Substitutions in a minibinder against a transglutaminase-like protein

The target was a transglutaminase-like domain-containing protein from Enterobacterales.

Target sequence: MTDQASIPVDTPVLALATDAYSSLKNILNDNGTSDTTGTCMFASLLVCEFAHRRGMSAAVRGGNGTDDGGIFNESGGHGHYWCEVSAGEMIFYIDIAAEQFGYPSFIIKNANDVSGWPRYIPGDQVTVDEHVRITLSGGIR

Starting binder: MSYLDFENEKEAILYIKAHLIAFLKYREKNPDENQKGSEGPKKMLAKLKEEHKEFVKEYLKKN

All structures, and all judgments of whether binding rose, fell or held, were computed rather than measured.

The first mutant was E7F+K42M. Binder Glu7, in the N-terminal loop, had no stable contact, and Lys42, in helix 2, grazed target Tyr81 and His131. The pair was predicted to be neutral, so the starting design remained the parent. Phe7 found no partner and Met42 only brushed target Met41, His131 and Thr135, so probably little of the added hydrophobic surface was buried.

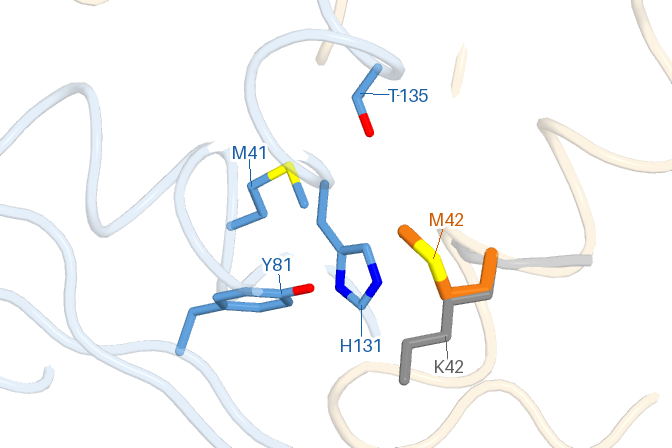
K42M with target Met41, Tyr81, His131 and Thr135, showing the old side chain in gray, the new one in orange and target residues in blue. Throughout, dashed lines are the polar contacts of just the one model drawn; only those that persist from model to model count as bonds in the text.

L24S+R27T altered helix 1, where Leu24 lay against target Leu28 and Asn31, while Arg27 hydrogen-bonded to target Thr33 and the backbone of Asp35 and Thr37 and formed a salt bridge with Asp35. This mutant was expected to be a much weaker binder. Neither new residue kept a steady contact, presumably because both were too short to reach.

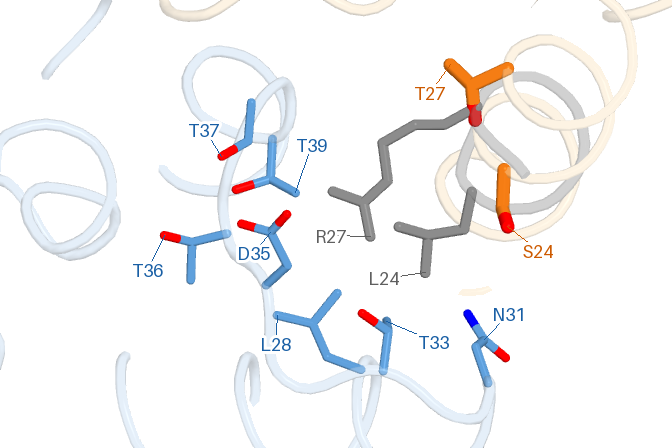
L24S+R27T with target Leu28, Asn31, Thr33, Asp35 and Thr37.

L4F+K42T replaced loop residue Leu4, which rested on target Leu136, and the lightly engaged Lys42. Predicted binding was essentially unchanged, and the parent was kept. Phe4 touched target Glu49 as well as Leu136, while Thr42 made no lasting contact. There appeared to be room for a ring at position 4, with no evident advantage.

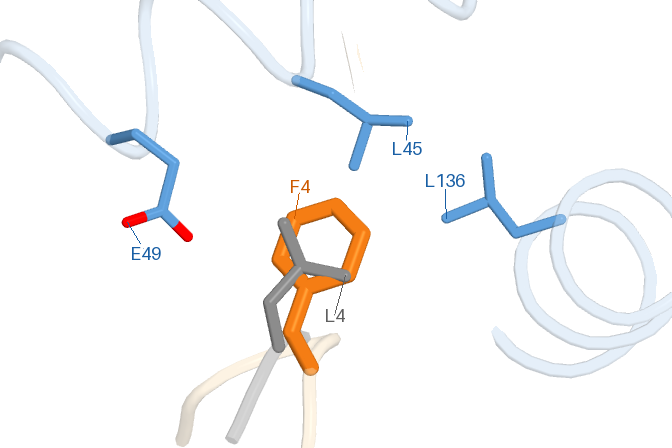
L4F with target Leu45, Glu49 and Leu136.

In E9D+H19L, both sites were in helix 1: Glu9 formed a salt bridge with target Arg53, and His19 lay on target Phe42 and Leu136. The combination was predicted to be deleterious. Asp9, a methylene shorter, lost touch with the target. Leu19 kept the histidine's partners, although binder Ile16 came off Phe42. Either the reduced reach or the altered packing could have been responsible.

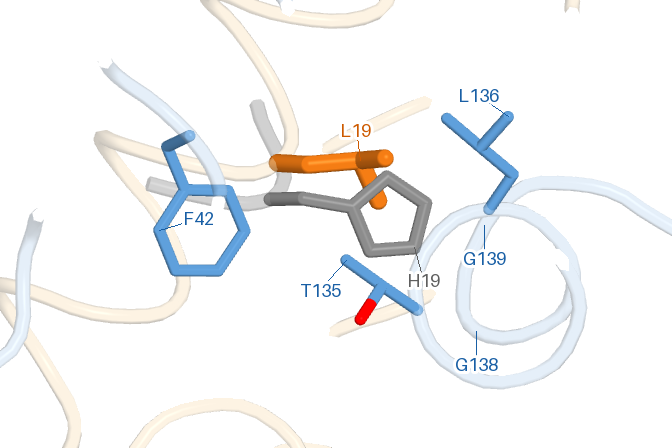
H19L with target Phe42, Thr135 and Leu136.

S2N+I16K changed loop residue Ser2, which skimmed target His52, and Ile16 of helix 1, which sat against target Phe42, Leu45 and Leu46. It was predicted to be strongly deleterious. The complex could not be modelled reliably, so no new contacts could be assigned. Forcing a charge into a hydrophobic patch was the likeliest cause, though I16K was not tested alone.

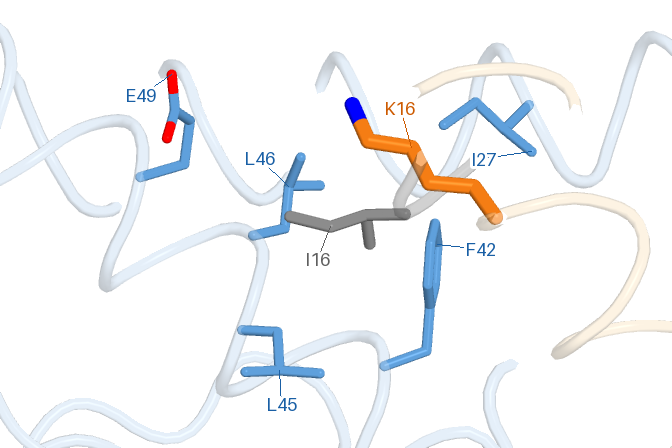
I16K with target Phe42, Leu45 and Leu46.

Next came Y15W+I21Q in helix 1. Tyr15 leaned on target Leu136 and hydrogen-bonded to its backbone, and Ile21 touched target Asn31. The mutant was expected to be a weaker binder. Trp15 spread over target Leu136, Gly139 and Ile140 without the hydrogen bond, and Gln21 stayed on Asn31. Binder Ile16 again left target Phe42, hinting that wider contact at the edge came with poorer central packing.

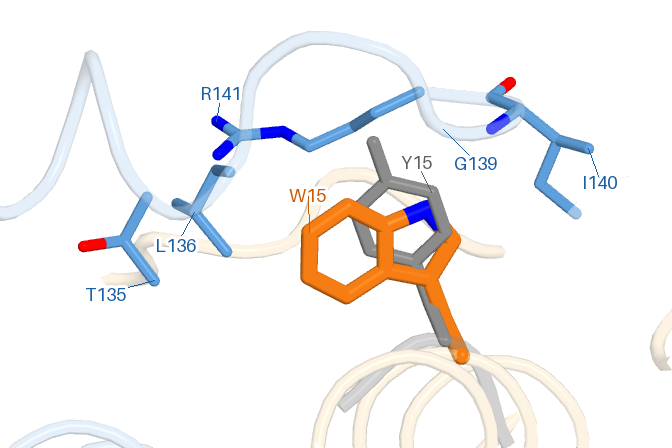
Y15W with target Leu136, Gly139 and Ile140.

S2K+P41T combined a substitution at the peripheral Ser2 with one at Pro41, which met target Gly38 from helix 2. The predicted effect was neutral, and neither was retained. Lys2 still only grazed target His52. Thr41 hydrogen-bonded to the Gly38 backbone and touched target Phe42, contacts that apparently brought no net gain.

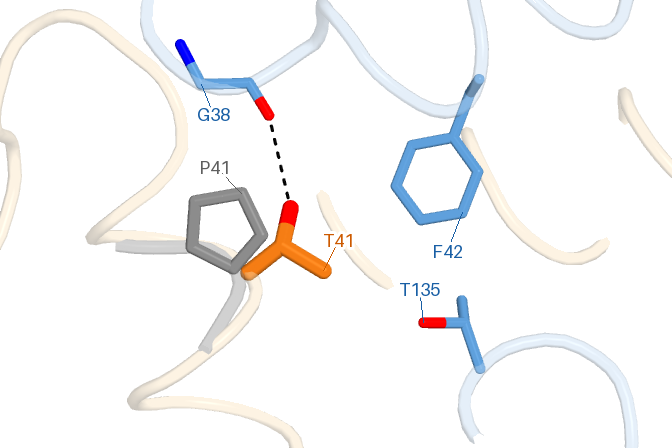
P41T with target Gly38, Phe42 and Thr135.

F6V+Q35L involved two binder loops. Phe6 had no persistent contact, and Gln35 made only glancing contact with target Thr37 and Gly38. This mutant was expected to be a much stronger binder and became the parent. Val6 lay against target Glu49, the backbones of binder Val6 and Glu7 hydrogen-bonded to target Arg53, and Leu35 formed a main-chain hydrogen bond with target Gly38. Binder Tyr3 and Leu4 also gained packing on target Cys48 and Glu49, respectively.

Because the new hydrogen bonds used the binder's backbone, the substitutions may have let the loops settle closer, though their shares could not be separated. The salt bridges of binder Glu9 and Arg27 and the hydrogen bond of Tyr15 disappeared, suggesting that none was essential.

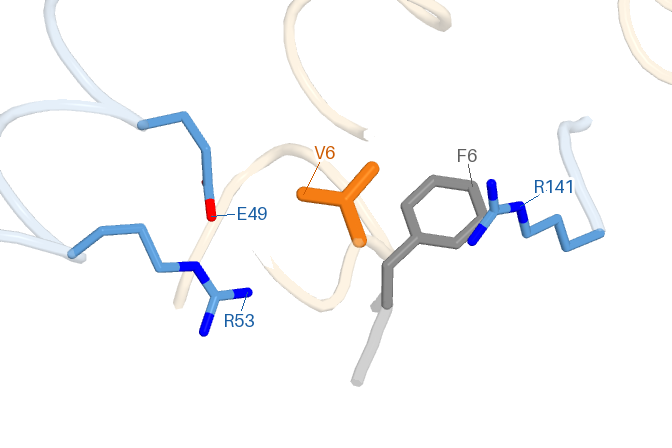
F6V with target Glu49, Arg53 and Arg141.

S38T+P41T was made in helix 2 of this new parent. Ser38 shared a main-chain hydrogen bond with target Gly79 and lay against Gly79 and Tyr81, while Pro41 now touched target Phe42. The pair was predicted to be beneficial and was carried forward into the parent. Thr38 kept the serine's contacts and added target His80, and Thr41 stayed on Phe42. The extra methyl group at position 38 plausibly improved the fit. The earlier neutral result involving P41T agreed with that reading, but came from a different background.

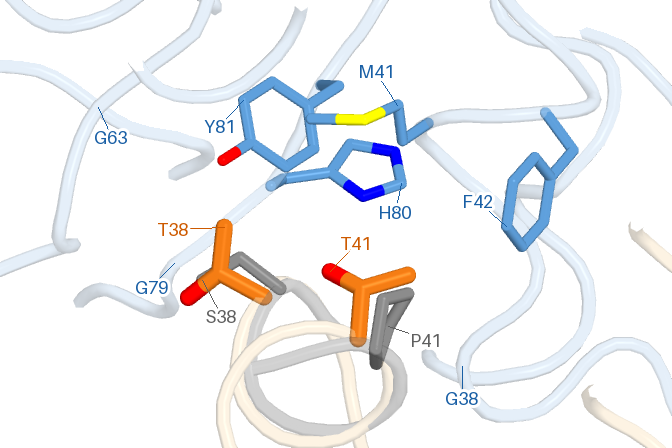
S38T+P41T with target Phe42, Gly79, His80 and Tyr81.

F23Y+L45M changed a residue in each helix. Phe23 covered target Gly38 and Phe42, and Leu45 rested on target Thr135. A weaker binder was expected. Tyr23 hydrogen-bonded to the backbone of target Thr37 but left Phe42, as did binder Thr41, and Met45 moved to target His131 and Ile134. Uncovering the hydrophobic Phe42 ring may have cost more than the polar contact returned.

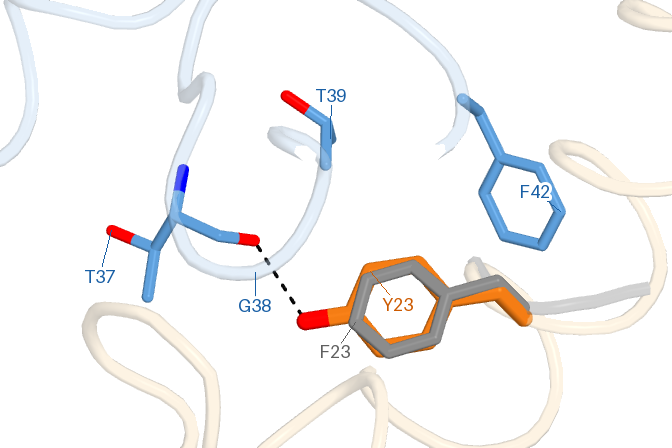
F23Y with target Thr37, Gly38 and Phe42.

E7D+N8M lay in the loop before helix 1, where the Glu7 backbone hydrogen-bonded to target Arg53 and Asn8 brushed the same arginine. These substitutions were predicted to be highly deleterious. Neither new residue held a contact. Binder Ser2 also lost its hydrogen bond to target Glu49, and binder Tyr3 and Leu4 came off target Cys48 and Glu49. This spread suggested a change in how the whole N-terminal loop was seated.

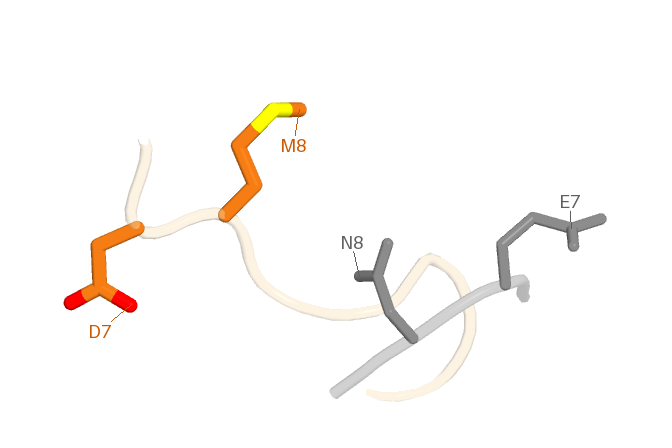
E7D+N8M, with the old binder overlaid on the new pose and no target residue near enough to draw.

M1I+I13T replaced the terminal Met1, loosely beside target His52, and Ile13 of helix 1, which contacted target Ser23 and Phe50. The result was expected to be a far weaker binder. Ile1 reached target Ala59, while Thr13 exchanged its packing for a hydrogen bond to target Arg53. A small polar residue probably covered Phe50 poorly, but Ile1 may also have disturbed the loop, since binder Tyr3 lost its own contact with Ala59.

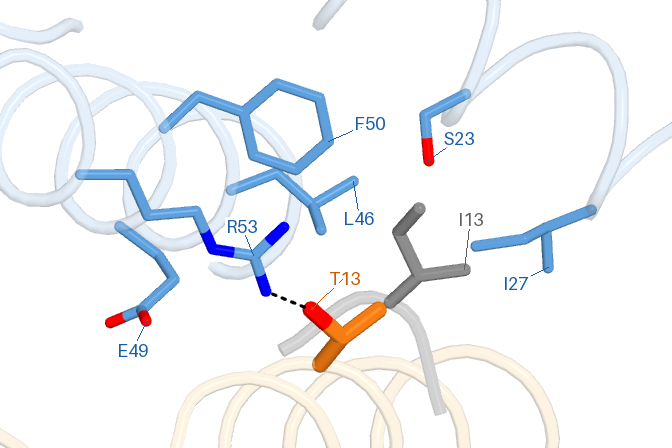
I13T with target Ser23, Phe50 and Arg53.

I16F+K17E altered neighbours in helix 1: Ile16, on target Phe42, Leu45 and Leu46, and Lys17, on target Ile27. The prediction was strongly deleterious. Phe16 kept the leucines but lost Phe42, and Glu17 remained on Ile27. A flat ring may have fitted worse than a branched chain, and the new carboxylate may have been repelled by nearby target Asp30.

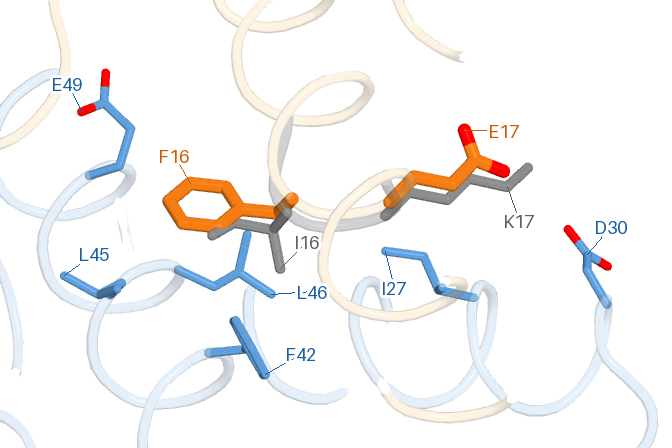
I16F+K17E with target Ile27, Asp30, Phe42, Leu45 and Leu46.

In N8T+R27K, loop residue Asn8 had only skimmed target Arg53, whereas Arg27 hydrogen-bonded to target Thr33 and the backbone of Asp35 and Thr37. The mutant was predicted to be deleterious. Thr8 stayed marginal. Lys27 formed a salt bridge with Asp35 and kept the Thr37 bond but lost the others, and binder Leu35 lost its bond to target Gly38. Positive charge alone seemed unable to replace the branched hydrogen-bond donors of arginine.

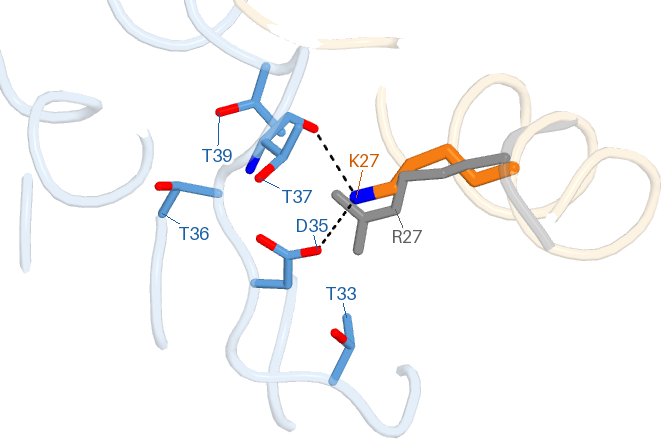
R27K with target Thr33, Asp35 and Thr37.

E7K+H52Y changed Glu7, whose backbone bonded to target Arg53, and binder His52 in helix 2, which lightly touched target Phe42 and Thr135. It was expected to be a much weaker binder. Tyr52 reached target Gly138, but Lys7 disengaged, and binder Ser2 and Tyr3 lost contacts. The resemblance to E7D+N8M pointed to an unseated loop, although position 7 was not isolated. E7F had been tolerated in a parent that lacked this backbone bond.

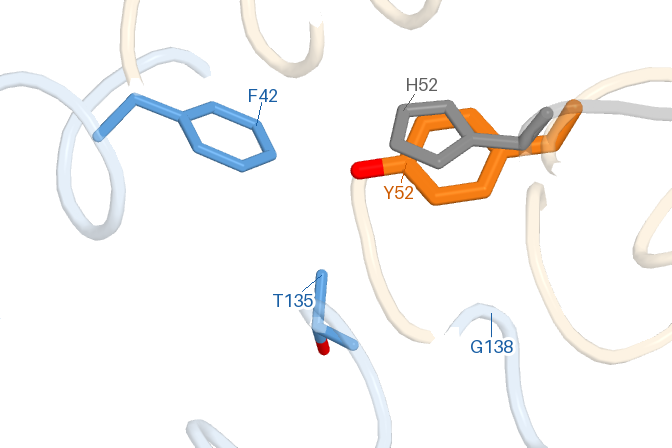
H52Y with target Phe42, Thr135 and Gly138.

K36Y+G37Q fell in the loop between the helices. Lys36 grazed target Thr37, Gly38 and Gln100, and the Gly37 backbone hydrogen-bonded to Gln100. The pair was predicted to be severely deleterious. Tyr36 lay against target Gly63, Asn64, Gly79, Tyr81 and His131, and Gln37 touched target Cys40 and bonded to Gln100. However, the binder shifted, and its Leu20, Phe23 and Leu24 came off target Ile27, Gly38 and Leu28, respectively. The bulkier loop, lacking glycine's flexibility, probably gained its contacts at the expense of helix 1.

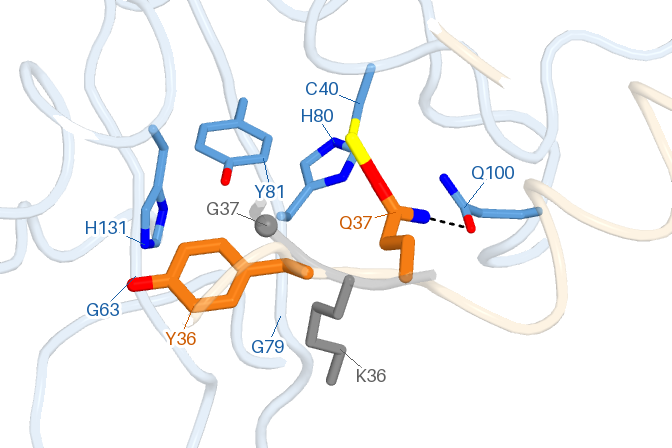
K36Y+G37Q with target Cys40, Gly63, Gly79, Tyr81, Gln100 and His131, the old binder overlaid on the new pose.

L4F+L35Y replaced two loop leucines. Leu4 contacted target Glu49 and Leu136 and bonded to Glu49 through its backbone, and Leu35 shared a main-chain hydrogen bond with target Gly38. A far weaker binder was expected. Phe4 traded Glu49 for target Leu45, Tyr35 kept its bond and added target Thr37, and binder Val6 lost its bond to target Arg53. Earlier tolerance of L4F cast suspicion on Tyr35, but the reseated N-terminal loop might no longer have accommodated a ring.

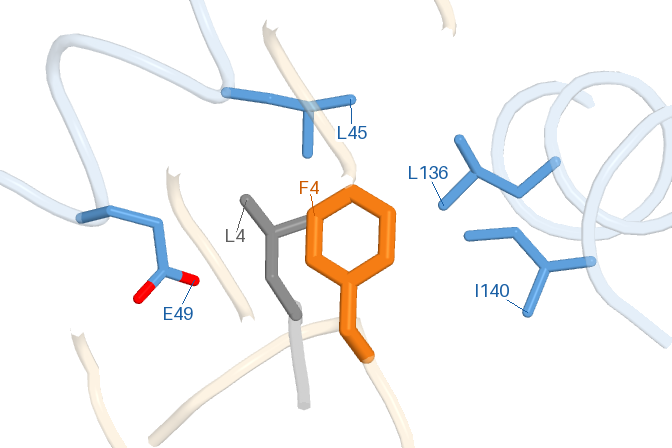
L4F with target Leu45, Glu49, Leu136 and Ile140.

The best design overall was F6V+Q35L+S38T+P41T. Its interface was modelled with confidence, and it was expected to be a much stronger binder than the starting design.

Final binder: MSYLDVENEKEAILYIKAHLIAFLKYREKNPDENLKGTEGTKKMLAKLKEEHKEFVKEYLKKN

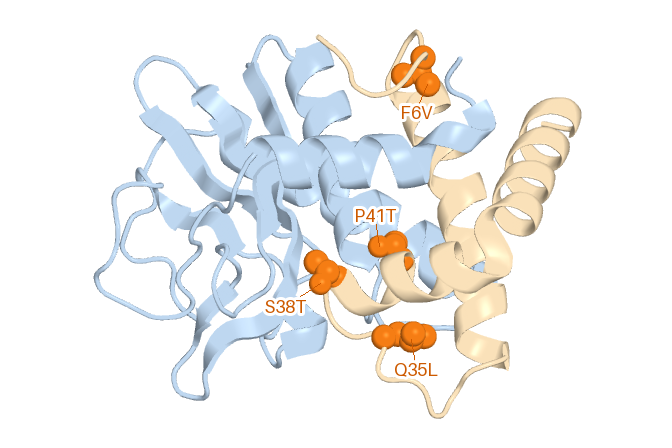
The final complex, with the target in pale blue, the binder in pale orange and side chains that differ from the start as orange spheres.

For this target, the predictions favored a largely hydrophobic face on binder helix 1: Ile13 on target Phe50, Ile16 on target Phe42, Leu45 and Leu46, binder His19, Leu20 and Phe23 around Phe42, and Leu24 on target Leu28. Arginine at binder position 27 suited the target loop from Thr33 to Thr37. On either side, they favored close backbone hydrogen bonding, with binder Val6 and Glu7 at target Arg53, Leu35 at target Gly38, Gly37 at target Gln100 and Thr38 at target Gly79. Binder Tyr3, never varied, nestled among target Leu45, Val60 and Val132, while Thr41 and Leu45 of helix 2 met target Phe42 and Thr135.

Because substitutions came in pairs, preferences at single positions remained inferences. The predictions disfavored charge or a ring at binder position 16, small polar residues at 13 and 24, a hydroxyl at 23, replacement of Arg27, disturbance of the seated N-terminal loop and added bulk at 35 to 37. New contacts tended not to compensate when helix 1 packing or the loops' backbone bonds were lost.